# Changing a nanobody against a Nocardia DUF5753 protein

The target was a DUF5753 domain-containing protein from Nocardia.

Target sequence: MGLINRSLSPLEVDLVLDEGVLRRIVGGARLMSRQLRHLADMPPNVSVRVLPDCAGYPMGKAVDAFTLLDFGANSGKANEPPVVYVESFAGSMHLETPRSVRAYREAFWRIQRVALDRSESKRLLRRVAKEYGP

Starting nanobody: QVQLQESGGGLVQAGGSLRLSCAASGRISGILAMGWYRQAPGKERELVATIINGGSTNYADSVRGRFTIARDNAKNTVYLQMNSLNPEDTAVYYCNALMSDLQLLTLDYYWGQGTQVTVSS

A model of the two together, with the target as the first chain:
């Protein structure tokens, strides 16, 4: 079973994807279509949102994806900062220095203001998946 | 692409302790979080404990204060220390890992085979 089991996990996952990632073909059109539909159908504890091309790069740098992980507010860990994982086409990195982590957390709030909401993102993911094939 | 191998299960008397281990091998660089789940006969699989890369942990209410999850990054191994065991803790314990791969646009869990823990009264 490769699916995230939301009903059993306190983990909150926030994934923000740059729109360009959706149109960069990797592994062929059929695989792209399947993966985009998979992202559109994530469980409720996984929020997938798309940063549209028109929003630019709020941090002044191009990144392909942010993933933030924390335990939700009801876990008793509300004061713990989320863990940030940054991915780009050139590679991926875990943010380990306090200054780098703080910068990306602040950028996360700005991105949330300009990213498509969850419903709009789901619709975009499905539309692009359909463009690749059934 | 990641392989998870659990060990350390067995039979123990109520009040006793066990330590489970989950060794990760293969592609480990994409692991975002690891955790332990358990499934008793006839019941659904349930969360026991989770550790996020970076060290933050969370526990099911039924085990809080008795179980401790920890990660040894040098050995790519996650442990579950289980103390004050009672018969209700009897289950198959599964390790899992949340994996991200941007190139494949995947964000999925991978599971181990499970290890049996039996607590006798």
């Amino acid at each position: 079973m490769g699916l995230i089991n939301r009903s059993l996990s306190p983990l909150e996952v926030d994934l923000v994807l740059d729109e360009g990632v959706l149109r960069r073909i990797v592994g062929g059109a059929r695989l792209m279509s399947r993966q985009l539909r998979h992202l559109a159908d994530m469980p409720p504890n996984v929020s997938v949102r798309v940063l549209p091309d028109c929003a630019g790069y709020p941090m002044g740098k191009a990144v392909d994806a942010f993933t933030l992980l924390d335990f939700g507010a009801n876990s008793g860990k509300a004061n713990e900062p989320p863990v940030v994982y940054v991915e780009s086409f050139a590679g991926s990195m875990h943010l380990e220095t306090p200054r780098s982590v703080r910068a990306y957390r602040e950028a996360f709030w700005r991105i949330q203001r300009v990213a498509l909401d969850r419903s709009e993102s789901k619709r975009l993911l499905r539309r692009v998946a359909k463009e690749y094939g059934p | 692409q990641v392989q998870l191998q659990e060990s350390g299960g067995g039979l123990v008397q109520a009040g006793g302790s066990l330590r489970l281990s989950c060794a990760a091998s293969g592609r480990i660089s994409g692991i975002l979080a690891m955790g332990w789940y358990r499934q008793a006969p006839g019941k659904e699989r349930e969360l026991v404990a989770t550790i996020i890369n970076g060290g933050s942990t969370n526990y099911a209410d039924s085990v809080r204060g008795r179980f401790t999850i920890a990660r040894d990054n040098a050995k790519n191994t996650v442990y579950l220390q289980m103390n004050s065991l009672n018969p209700e803790d009897t289950a198959v314990y599964y390790c899992n890992a949340l994996m991200s791969d941007l190139q494949l646009l995947t964000l999925d869990y991978y599971w181990g085979q499970g290890t049996q823990v039996t607590v006798s009264s």

All structures and outcomes here were predicted rather than measured, and may not reflect real binding.

## Trial 1: D108F

Following D108F in CDR3, the binder was predicted to bind more weakly than its parent, the starting design. Asp108 had rested against target Gly2 and hydrogen-bonded to target His38. Phenylalanine touched target Met1 and His38, but its ring could not supply that bond, which may explain the loss. The change was dropped.

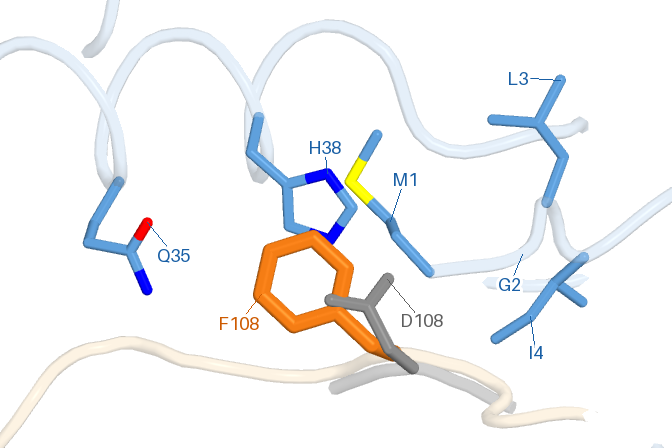
D108F near target Met1, Gly2 and His38, with the old side chain gray, the new one orange and target residues blue. Dashes in these pictures mark polar contacts in a single prediction; the text goes by what most predictions agree on, which may be fewer bonds.

## Trial 2: L107Y

In a word, the prediction for L107Y in CDR3 was worse, and by a wide margin. Leu107 had lain against target Ile4, whereas the variant could not be placed reliably. Tyrosine may have been too large or polar for this spot. The parent stayed.

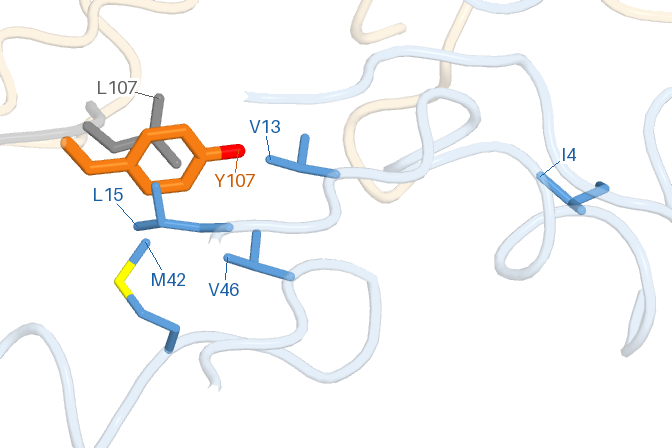
L107Y with target Ile4, Leu15 and Met42.

## Trial 3: N53S

N53S in CDR2: predicted binding improved over the parent. Serine kept asparagine's hydrogen bond to target His94 with a shorter side chain. Binder Ile52 and Leu105 actually lost some packing, so the contacts did not explain the gain. This design became the parent.

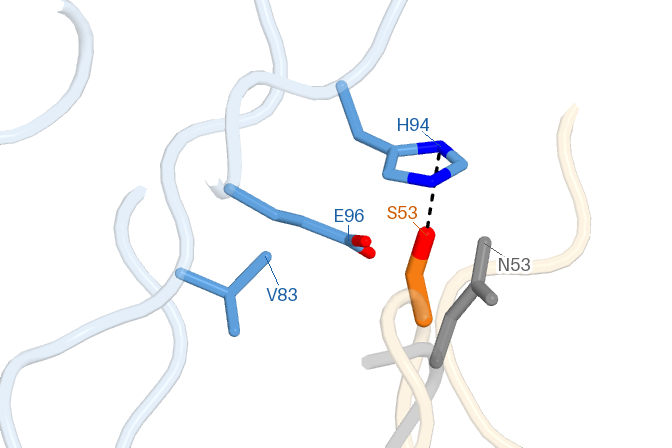
N53S with target Val83, His94 and Glu96.

## Trial 4: A33M, I52Y and D101T

Following A33M, I52Y and D101T, one in each CDR, predicted binding was far weaker, and the parent was kept. Binder Ile52 had nestled against target Leu11, Phe71 and Val83, while binder Ala33 and Asp101 only grazed the target. No trustworthy complex emerged, and no single change could be blamed.

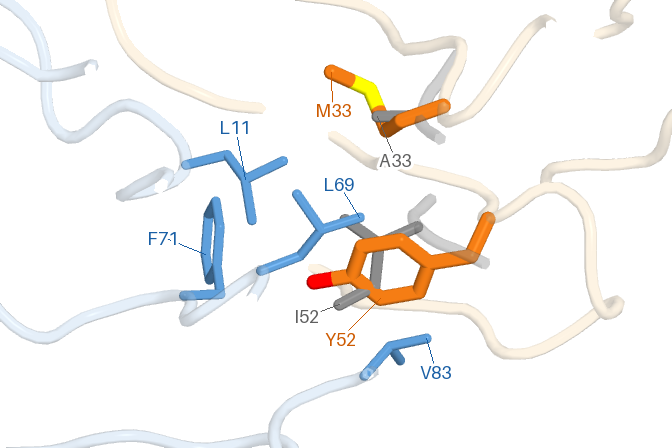
I52Y and A33M with target Leu11, Leu69, Phe71 and Val83.

## Trial 5: T57S, L105I and L107I

The computed effect of T57S in CDR2 with L105I and L107I in CDR3 was, in a word, neutral. Binder Ser57 kept a backbone hydrogen bond to target Lys77. Ile105 retained target Met32 but traded Leu36 and Leu39 for Val21; Ile107 retained target Met42, left Leu15 and gained a backbone hydrogen bond to His38. These conservative swaps apparently balanced out and were not kept.

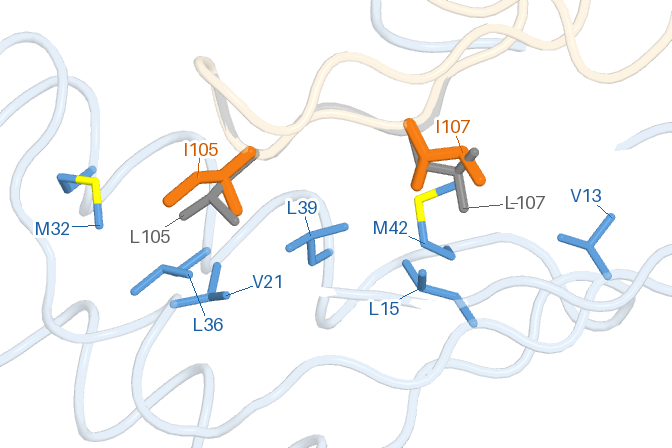
L105I and L107I with target Leu15, Val21, Met32, Leu36, Leu39 and Met42.

## Trial 6: G54V

G54V in CDR2: modelled binding improved, giving a new parent. Glycine's backbone hydrogen bond to target Glu96 disappeared, as did the bond from binder Ser56 to target Glu80, and valine found no lasting partner. However, binder Ile52 regained target Leu69 and Asp70. Valine restricts a backbone more than glycine does, so it may have helped by shaping the loop.

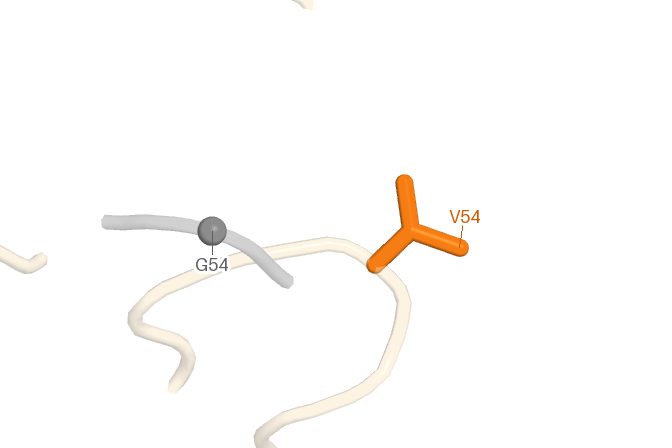
G54V, with the old binder laid onto the new pose.

## Trial 7: I52Y

Following I52Y alone in CDR2, the binder was expected to bind about as strongly as before. Tyrosine kept target Leu11, Leu69 and Val83 but gave up Asp70 and Phe71. The pose shifted, bringing the binder's framework Tyr37 and Leu47 onto target Leu11, which perhaps offset the losses. The parent stayed.

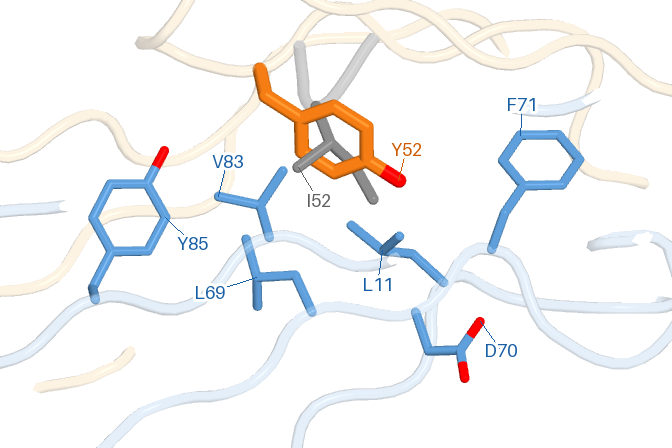
I52Y with target Leu11, Leu69, Asp70, Phe71 and Val83.

## Trial 8: N58L

Neutral best summed up the prediction for N58L in CDR2. Asn58 had leaned on target Phe71, and leucine also reached target Pro10 and Lys77. The extra contact brought no evident benefit, and the change was left behind.

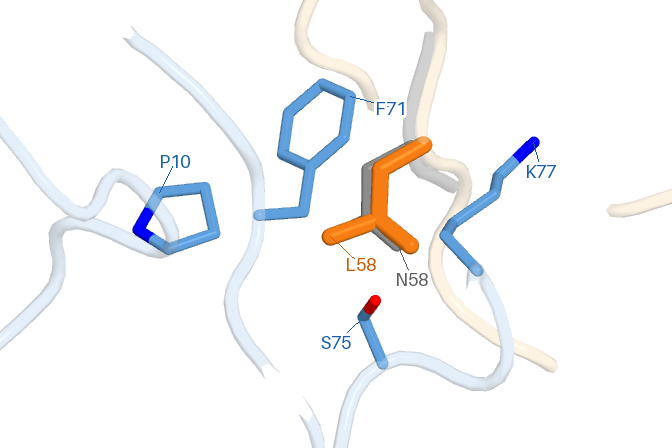
N58L with target Pro10, Phe71 and Lys77.

## Trial 9: S53V, L105W and L107W

S53V in CDR2 with L105W and L107W in CDR3: predicted binding deteriorated sharply, leaving no dependable pose. Binder Ser53 had made only glancing contact, but Leu105 had sat against target Met32, Leu36 and Leu39, and Leu107 against target Met42. The tryptophans may have overfilled this hydrophobic patch, though valine could also have contributed. All were discarded.

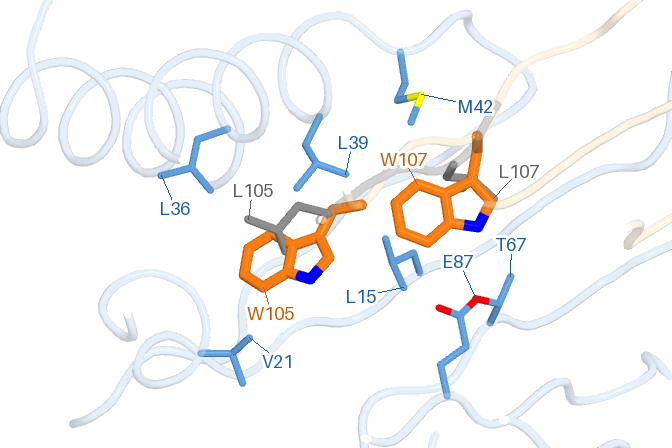
L105W and L107W with target Leu36, Leu39 and Met42.

## Trial 10: I52Y, S56R and Y109F

Following I52Y and S56R in CDR2 and Y109F in CDR3, the binder was predicted to bind more strongly and became the parent. Where Ser56 had merely brushed the target, the long, positive Arg56 formed a salt bridge with target Glu80, hydrogen-bonded to the backbone of Pro81 and lay against Val83. Binder Phe109, lacking tyrosine's hydroxyl, exchanged a hydrogen bond to target Ser9 for packing against Val13.

Binder Tyr52 again covered target Leu11, Leu69 and Val83. The pose shifted, and the binder's framework Tyr37 and Arg45 gained hydrogen bonds to the target backbone. Since I52Y alone had been neutral, the gain probably needed at least one of the other changes, but neither was isolated.

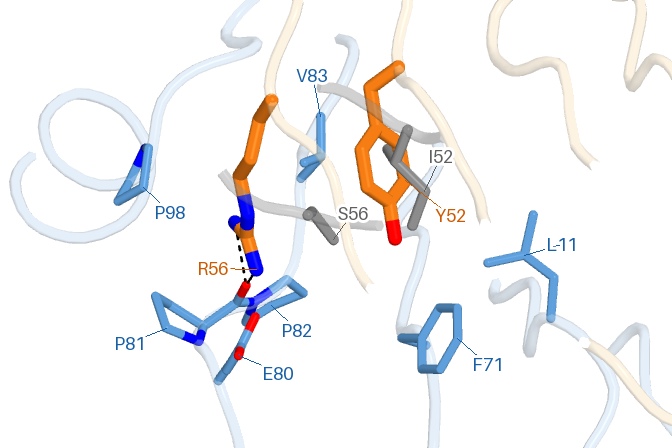
I52Y and S56R with target Leu11, Glu80, Pro81 and Val83.

## Trial 11: A33S

For A33S in CDR1, the one-word prediction was worse. Ala33 had lightly touched target Leu11 and Leu69; serine skimmed only Leu11, and framework contacts with target Leu8 were lost. A hydroxyl may have been poorly suited to these nonpolar neighbors. Alanine was retained.

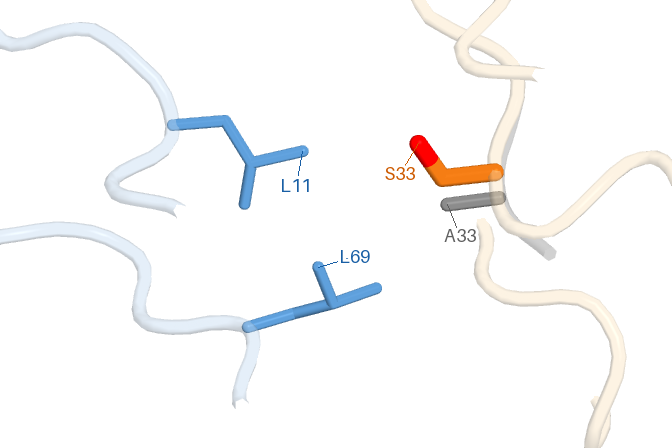
A33S with target Leu11 and Leu69.

## Trial 12: V54G, R56I and T106I

V54G and R56I in CDR2 with T106I in CDR3: computed binding fell far below that of the parent, which stayed. Binder Gly54 recovered its backbone bond to target Glu96, and position 106 remained peripheral. Binder Ile56 touched target Glu96 but lost arginine's links to Glu80, Pro81 and Val83. The missing salt bridge and a looser loop were both plausible causes.

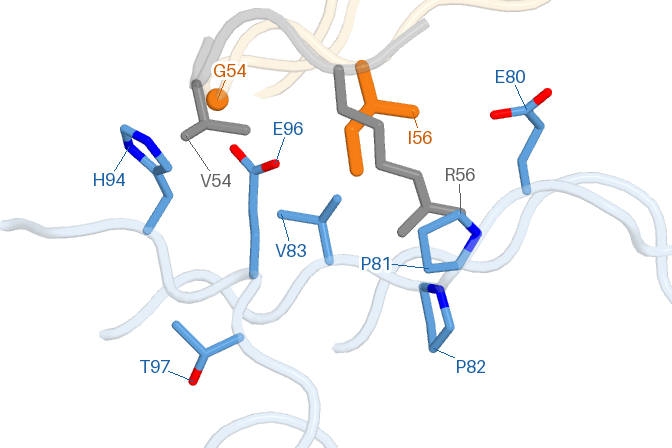
R56I and V54G with target Glu80, Pro81, Val83 and Glu96.

## Trial 13: F109I

Following F109I in CDR3, the binder was predicted to bind far more weakly. Phe109 had pressed against target Val13, but the variant had no credible placement. Isoleucine is also hydrophobic, so the ring's shape or reach probably mattered. Phenylalanine stayed.

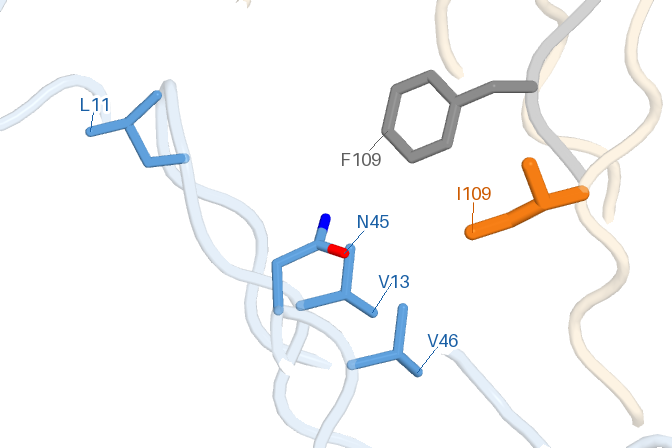
F109I with target Leu11, Val13, Asn45 and Val46.

## Trial 14: N58D

The predicted verdict on N58D in CDR2 was neutral. Aspartate stayed against target Phe71 but replaced asparagine's hydrogen bond to target Glu80 with a nearby like charge. That would normally be unfavorable, so the contacts left the tolerance unexplained. The parent was kept.

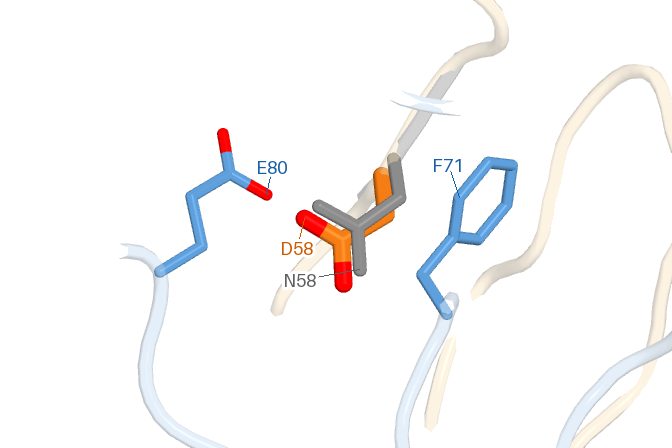
N58D with target Phe71 and Glu80.

## Trial 15: S53I

S53I in CDR2: modelled binding deteriorated greatly against the parent. Ser53 had hydrogen-bonded to target Tyr85, which isoleucine could only rest against. The pose shifted, and binder Leu32, Tyr37 and Arg45 lost hydrogen bonds, suggesting that a larger, nonpolar residue here disturbed the wider interface. Serine was retained.

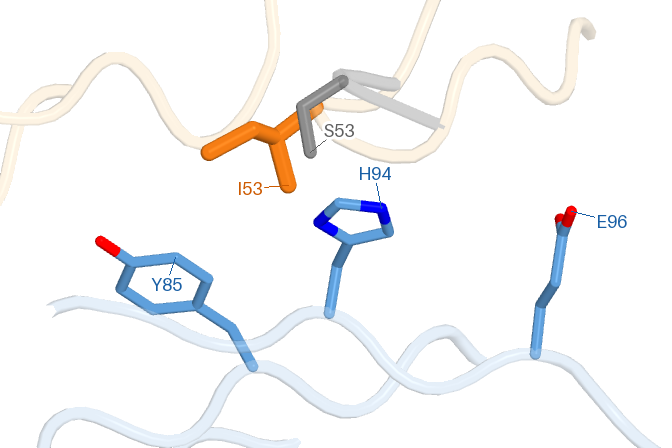
S53I with target Tyr85, His94 and Glu96.

## The final design

The best design came from trial 10 and carried I52Y, N53S, G54V, S56R and Y109F. It was predicted to bind far better than the start, with moderate confidence in its interface.

Final sequence: QVQLQESGGGLVQAGGSLRLSCAASGRISGILAMGWYRQAPGKERELVATIYSVGRTNYADSVRGRFTIARDNAKNTVYLQMNSLNPEDTAVYYCNALMSDLQLLTLDFYWGQGTQVTVSS

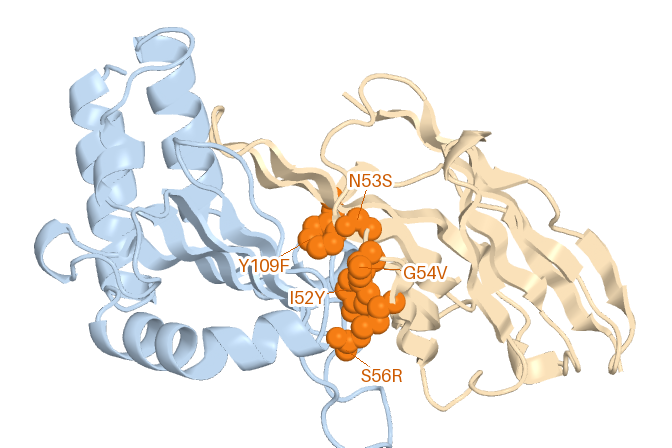
The final complex, with the target pale blue, the binder pale orange and side chains that differ from the start as orange spheres.

## What this target wants from a binder

The predictions favored a largely hydrophobic interface supported by well-placed polar contacts. In CDR3, they favored medium-sized aliphatic residues at 105 and 107, facing target Met32, Leu36, Leu39 and Leu15. They also preferred aspartate at 108 for target His38, and an aromatic ring at 109 beside target Val13.

In CDR2, isoleucine or tyrosine at 52 suited target Leu11, Leu69 and Val83. Small, polar serine was preferred at 53, and valine over glycine at 54. Arginine at 56 complemented target Glu80, though it was only tested alongside other changes, while position 58 was tolerant. The binder's framework Tyr37, Arg45 and Leu47 held the target loop from Ser7 to Leu11.

The predictions argued against bulky aromatics at binder position 107 and possibly 105, phenylalanine at 108, isoleucine at 53 or 109, and serine in place of alanine at 33.